Side-chain replacements in a nanobody against a Rhodobacterales carrier domain-containing protein

The target is a carrier domain-containing protein from Rhodobacterales.

Target sequence: MKSVRSVVIDALDSTIGIRSNPVFFDALTEGRDIELVALEVDSLTRFETLMQIEEALDIEIDDDEMMAQETLDGLIRYVEALAGRTAEVDA

Starting nanobody, numbered sequentially rather than by an antibody scheme: EVQLQASGGGLVQAGGSLRLSCAASRSFSDFVTPGWYRQAPGKQRELVASISSDGGTSYPDSVKGRFAISRDNAENTVYLQMNSLKPEDTAVYYCNTVDGFGGEFWGQGTQVTVSS

Here is the predicted structure of the unmutated complex.
Amino acid sequence: MKSVRSVVIDALDSTIGIRSNPVFFDALTEGRDIELVALEVDSLTRFETLMQIEEALDIEIDDDEMMAQETLDGLIRYVEALAGRTAEVDA
Amino acid sequence: EVQLQASGGGLVQAGGSLRLSCAASRSFSDFVTPGWYRQAPGKQRELVASISSDGGTSYPDSVKGRFAISRDNAENTVYLQMNSLKPEDTAVYYCNTVDGFGGEFWGQGTQVTVSS
Repeated sequence: MKSVRSVVIDALDSTIGIRSNPVFFDALTEGRDIELVALEVDSLTRFETLMQIEEALDIEIDDDEMMAQETLDGLIRYVEALAGRTAEVDA
Repeated sequence: EVQLQASGGGLVQAGGSLRLSCAASRSFSDFVTPGWYRQAPGKQRELVASISSDGGTSYPDSVKGRFAISRDNAENTVYLQMNSLKPEDTAVYYCNTVDGFGGEFWGQGTQVTVSS
């Protein structure tokens, strides 16, 4: 099972090519946080990214709460908490 | 590339405590999200704790308040303190870490068995 960070980065790579974008290379290499506004994604791309995360983790993400996250690490922590709450219910 | 070694498992009575250690061959500061997972027989592997580079932690509700993840960058080690252990916590525990690009690195598991 992939970690939440791997799932989120996979989804962003699929939708905006984050792994190959030179703007984010240093931050990704150094493990530094990235502000989500810097990704410059439109609403359709954000929704597609959200759906890929939902499918990979078998969870349902509230759009308003996803949009409230300001940074990549914040989003990952939010999704980790959500996945842990859902996994406990199903176990 | 990093090699991870999990240790500290064993047999413990319900209500007891254990501390797991995950030693890394290089600094955890090179990675974003060290974490602990567990897998019981016949079940999917599940996250039990993670710690972000800024020190933020995440736990599923099943262990929240009983388990605590921490790290010691000087020793290149991540810990899982497990308190108030229950038979349901019986599983193989794995540590991992993730780099900024989402690359995952996993250690070998350590068995935790909680008897009633």

All structures and binding effects here are computed predictions, not experimental measurements.

1. Problem: What does V32H/S58T do to the starting binder? Solution: It is expected to reduce affinity, so the starting design stays. In CDR1, H32 keeps valine's contacts with target R5 and G31 and adds hydrogen bonds to both. In CDR2, T58 gains a hydrogen bond to target E80 and touches A81. These added contacts do not explain the loss.

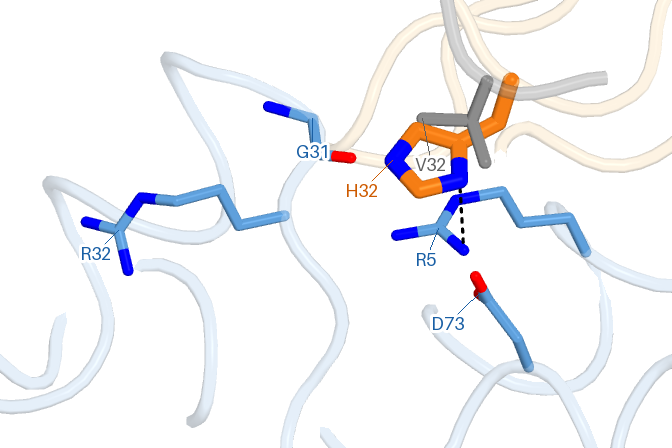
V32H beside target R5, G31, R32 and D73, with the old side chain gray, the new one orange and target residues blue. Each close-up shows one of several predicted models, with close polar atoms joined by dashes; a bond that most other predictions lack is treated as absent in the text.

2. Problem: How does the binder fare with S52R/E104Q? Solution: Predicted affinity falls sharply, and the candidate is dropped. CDR3's E104 had rested against target K2 and hydrogen-bonded to S3 and S6, while CDR2's S52 only grazed target R77. No reliable bound arrangement emerges. Removing an acid beside a lysine, or adding an arginine beside another, could be responsible.

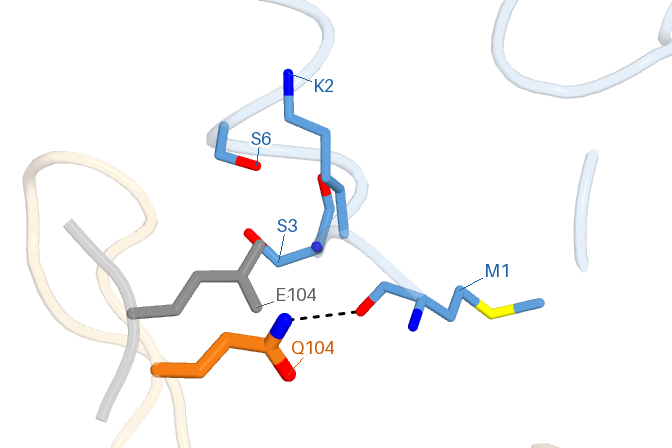
E104Q with target M1, K2, S3 and S6.

3. Problem: What follows from G56T/S58Q in CDR2? Solution: This pair should reduce affinity, according to the prediction, and is set aside. G56 had brushed target R77 and S58 had leaned on target E80. Neither new side chain keeps a steady contact, suggesting a looser hold on that helix.

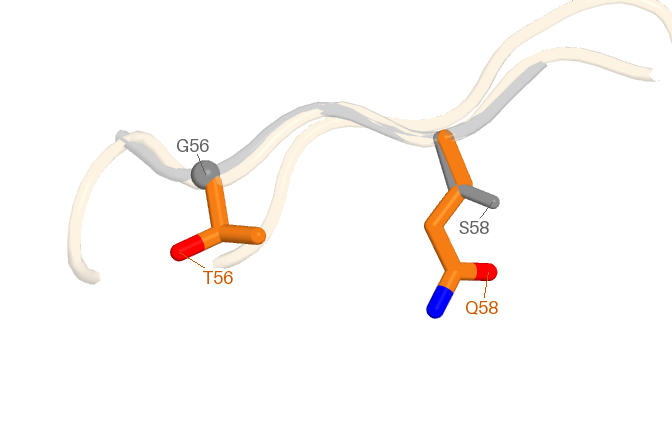
G56T/S58Q, with the old binder overlaid on the new pose and no target residue near enough to draw.

4. Problem: How does G56F/E104D affect the binder? Solution: It is expected to enhance affinity and becomes the best design so far. F56 lies against target R77, where an aromatic face suits arginine's flat, charged group. The shorter D104 retains the negative charge and the hydrogen bonds to target S6 and the S3 backbone, adding one to the S3 side chain. Elsewhere, binder Y37 and S58 gain hydrogen bonds to the target's V4 backbone and E80, respectively, while binder S62 leaves target E88. Either replacement could supply the benefit.

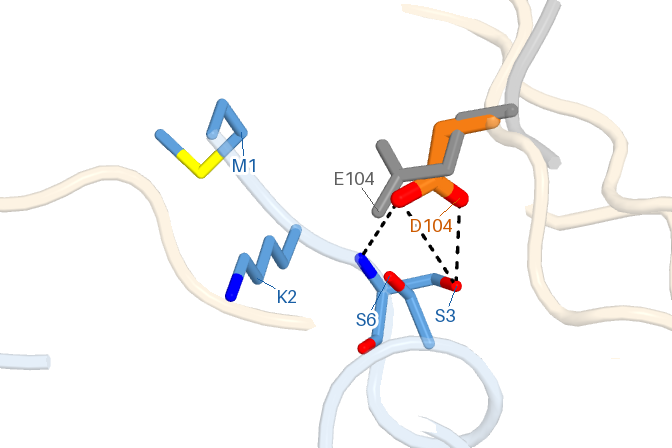
E104D with target M1, K2, S3 and S6.

5. Problem: What happens when S52W/F101Q is added to the G56F/E104D binder? Solution: Enhanced affinity is expected, and both replacements are carried forward. Where serine scarcely reached target R77, W52 spreads over D73, I76, R77 and E80 of that helix and hydrogen-bonds to E80. Tryptophan offers both a broad surface and a donor NH. In CDR3, Q101 gives up phenylalanine's packing against target R19, F25 and T29, but keeps the L28 contact and its backbone bond to R19, and hydrogen-bonds to T29. Their separate contributions are unknown.

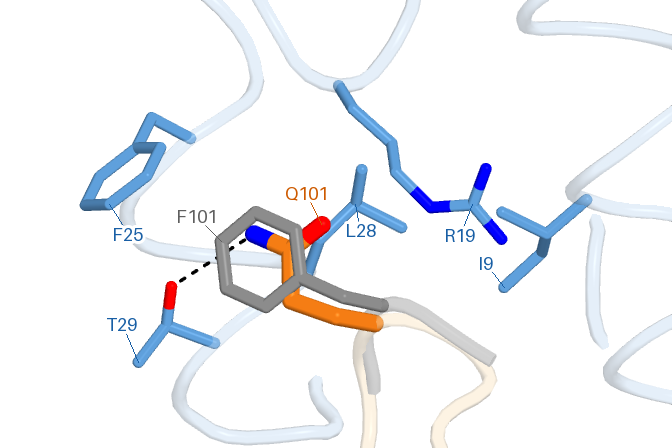
F101Q among target I9, R19, F25, L28 and T29.

6. Problem: How does G100R/Q101K in CDR3 compare with the best design so far? Solution: It is expected to reduce affinity greatly and is not kept. The loop's backbone bonds to target R5 and R19 survive, and R100 reaches target G31, but K101 loses the hydrogen bond to target T29. New positive charges near the target's arginines may be the larger cost.

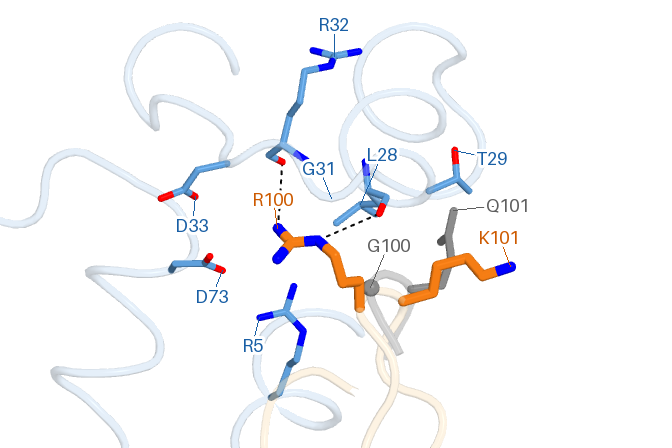
G100R/Q101K with target residues including R5, L28, T29 and G31.

7. Problem: What is the effect of V32F/D104L on the binder? Solution: A large drop in affinity is predicted, so neither replacement stays. V32 had touched target R5, and the candidate cannot be placed with confidence. Leucine cannot reproduce D104's hydrogen bonds to target S3 and S6, a plausible cause, although the bulkier F32 may contribute.

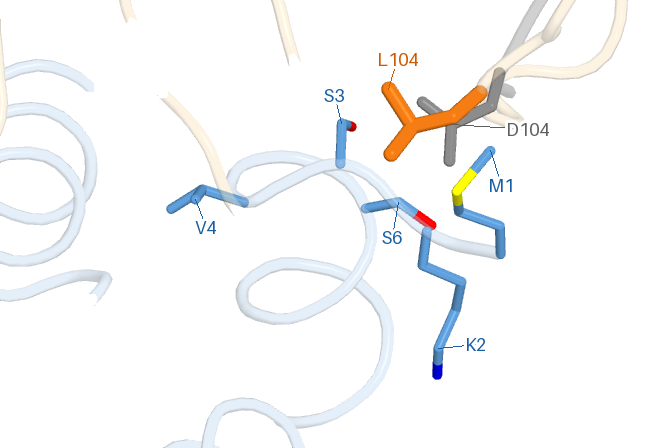
D104L overlaid on the earlier pose, with target M1, K2, S3, V4 and S6.

8. Problem: Where does F56L/D104G leave the binder? Solution: Its modelled affinity is far lower, and it is discarded. With no dependable complex, the explanation rests on what is removed: an aromatic ring against target R77 and a carboxylate bonded to target S3 and S6. Either loss could matter.

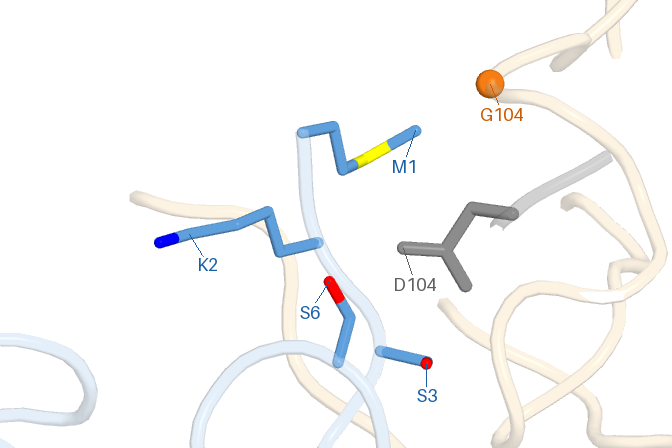
D104G overlaid on the earlier pose, with target M1, K2, S3 and S6.

9. Problem: What if the binder carries S58R/D104N? Solution: The pair is expected to reduce affinity severely and is rejected. Arginine might seem a partner for target E80, but small S58 already hydrogen-bonds there, and a long side chain may not fit. N104 keeps aspartate's shape without its charge near target K2. No trustworthy pose is available to test either idea.

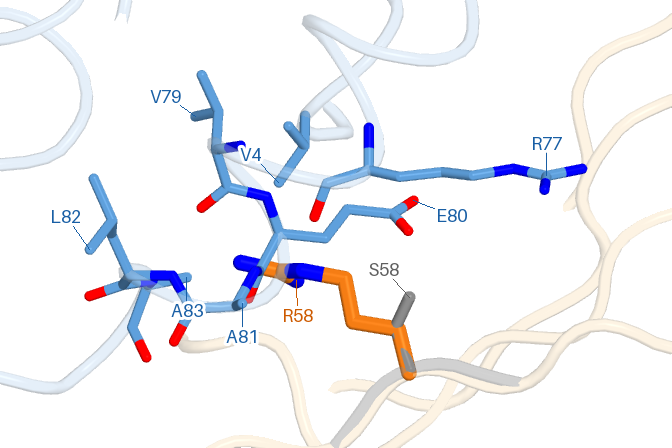
S58R overlaid on the earlier pose, with target residues including V4, R77, E80 and A81.

10. Problem: How does the binder respond to F56I/D104N? Solution: Much weaker binding is predicted, leaving the best design so far unchanged. Branched isoleucine replaces the ring on target R77, and the binding geometry becomes uncertain. D104N is shared with candidate 9, which suggests that the charge matters, though neither candidate isolates it.

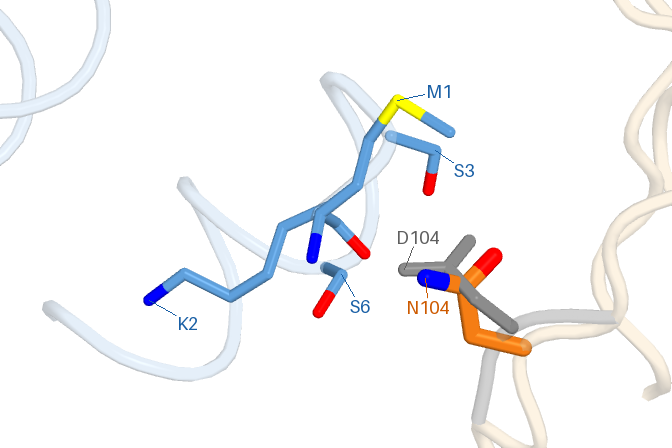
D104N overlaid on the earlier pose, with target M1, K2, S3 and S6.

11. Problem: What comes of G102A/D104G in CDR3? Solution: This candidate is expected to reduce affinity steeply and goes no further. Both original residues hydrogen-bond to target S6, G102 through its backbone. No convincing complex is found; an added methyl may crowd that close approach just as the carboxylate is lost.

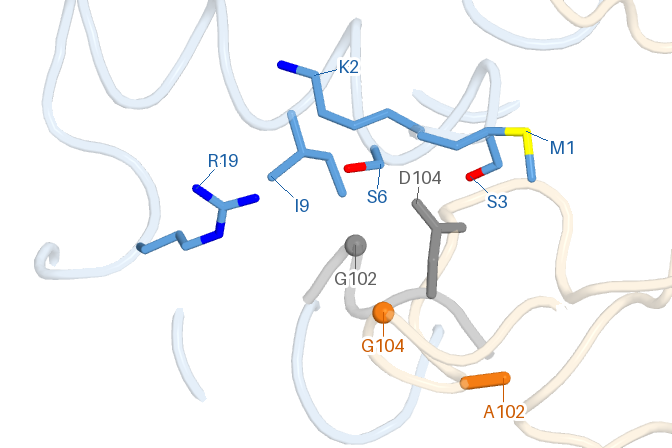
G102A/D104G overlaid on the earlier pose, with target residues including S3, S6, I9 and R19.

12. Problem: How does D54L/G100F change the binder? Solution: Computed affinity drops greatly, and the pair is left behind. Leucine cannot form the salt bridge between CDR2's D54 and target R77. Phenylalanine may also strain CDR3 where the G100 backbone bonds to target R5. Both are inferences, since the candidate's placement is unresolved.

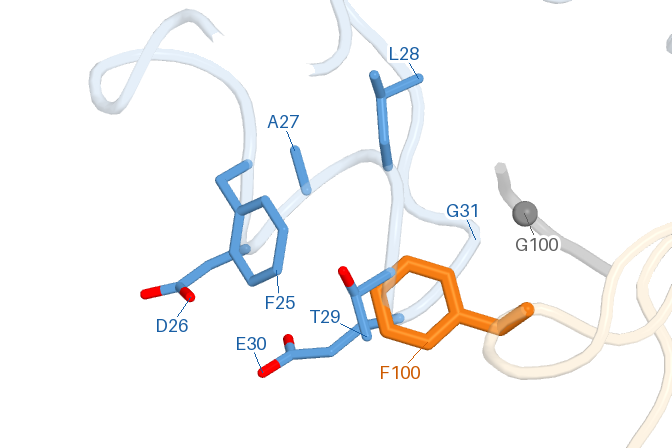
G100F overlaid on the earlier pose, with target F25 through G31.

13. Problem: What does V98Y/Q101Y do in CDR3? Solution: It is expected to reduce affinity and is not adopted. Y98 extends valine's contact with target R5 to S6 and I9, and hydrogen-bonds to R19. Y101 touches target F25 and T29 but loses glutamine's hydrogen bonds. The binder shifts, gaining some contacts elsewhere while G100 and G102 lose their backbone bonds to target R5 and S6. The larger rings may displace a well-seated loop.

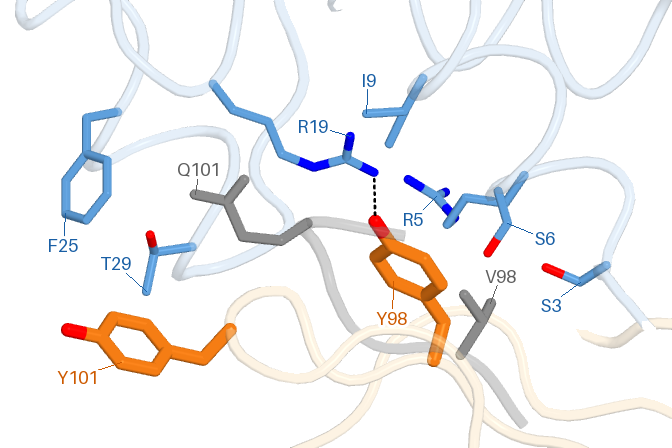
V98Y/Q101Y with target S3, R5, S6, I9, R19, F25 and T29.

14. Problem: What results from S50N/G102P in the binder? Solution: Affinity is predicted to fall a long way, so the candidate is dropped. S50 in CDR2 had hydrogen-bonded to target E80, and G102 to target S6. Proline restricts the backbone and removes its NH, while asparagine needs more room than serine. Either might explain why no credible pose emerges.

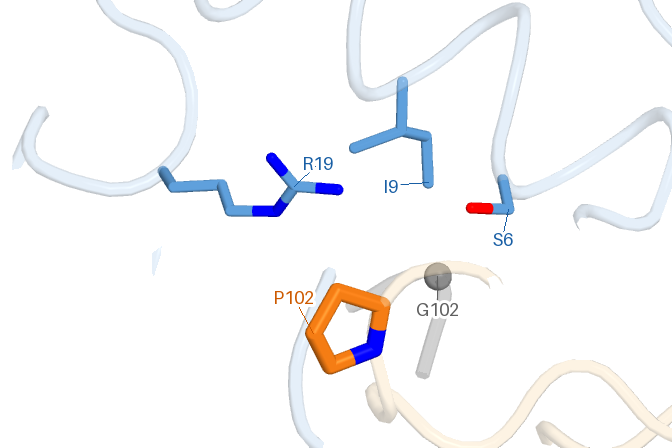
G102P overlaid on the earlier pose, with target S6, I9 and R19.

15. Problem: How does a binder with F56W/G100F compare? Solution: Greatly reduced affinity is expected, and it is not retained. W56 still lies on target R77, and F100 keeps the backbone bond to target R5 while touching G31. Binder P60 gains contact with target G84, but binder D61 loses its salt bridge to target R85. These changes hardly explain so large a drop, although candidates 6 and 12 also suggest that position 100 favors glycine.

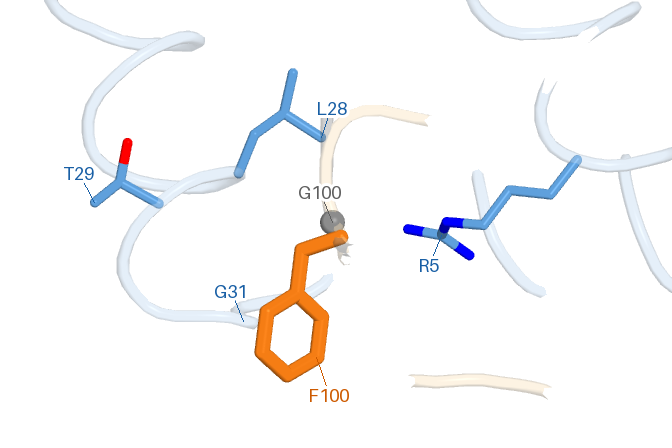
G100F with target R5, L28, T29 and G31.

16. Problem: What does F56N/N96D mean for the binder? Solution: It is expected to reduce affinity, so the best design so far stands. N56 only skims target R77, while CDR3 position 96 has marginal contact with target S3 before and after. Lost aromatic packing is the likelier cause.

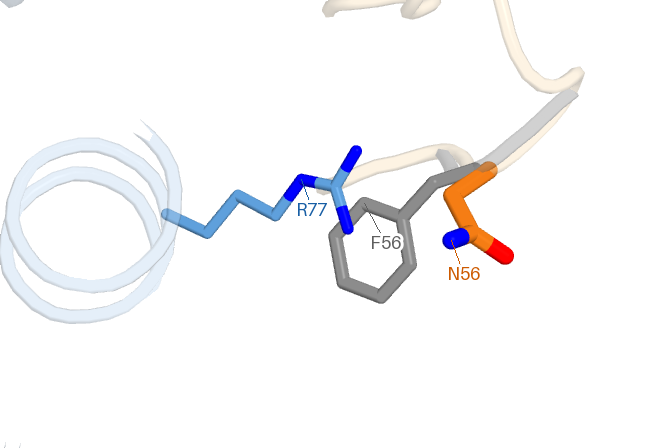
F56N beside target R77.

The best design overall is candidate 5, carrying S52W/G56F/F101Q/E104D. Its interface is modelled with confidence, and its predicted affinity is far higher than at the start.

Final sequence: EVQLQASGGGLVQAGGSLRLSCAASRSFSDFVTPGWYRQAPGKQRELVASIWSDGFTSYPDSVKGRFAISRDNAENTVYLQMNSLKPEDTAVYYCNTVDGQGGDFWGQGTQVTVSS

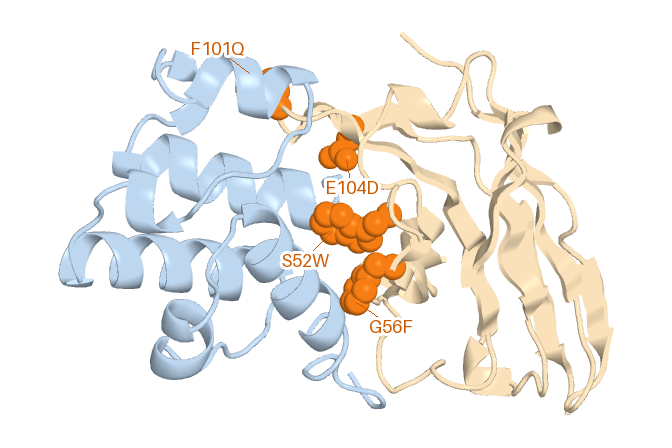
The final complex, with the target pale blue, the binder pale orange and the S52W/G56F/F101Q/E104D side chains as orange spheres.

The predictions favor an acid at binder position 104, with aspartate in the best design, facing target K2, S3 and S6. Along the target helix bearing R77 and E80, they favor aromatic W52 and F56 in CDR2, supported by acidic D54 and the small hydroxyl side chains of S50 and S58. CDR3 does best with compact V98, polar Q101 and glycines at 100 and 102, its backbone bonding to target R5, S6 and R19. Framework residues Y37, R45, L47 and W106 cover the target's first residues, and binder D61 pairs with target R85.

The predictions disfavor neutralizing binder position 104, removing the ring at 56, and adding bulk or positive charge at the CDR3 tip, even when new contacts appear. Because every candidate changes two residues, these single-position preferences remain inferences.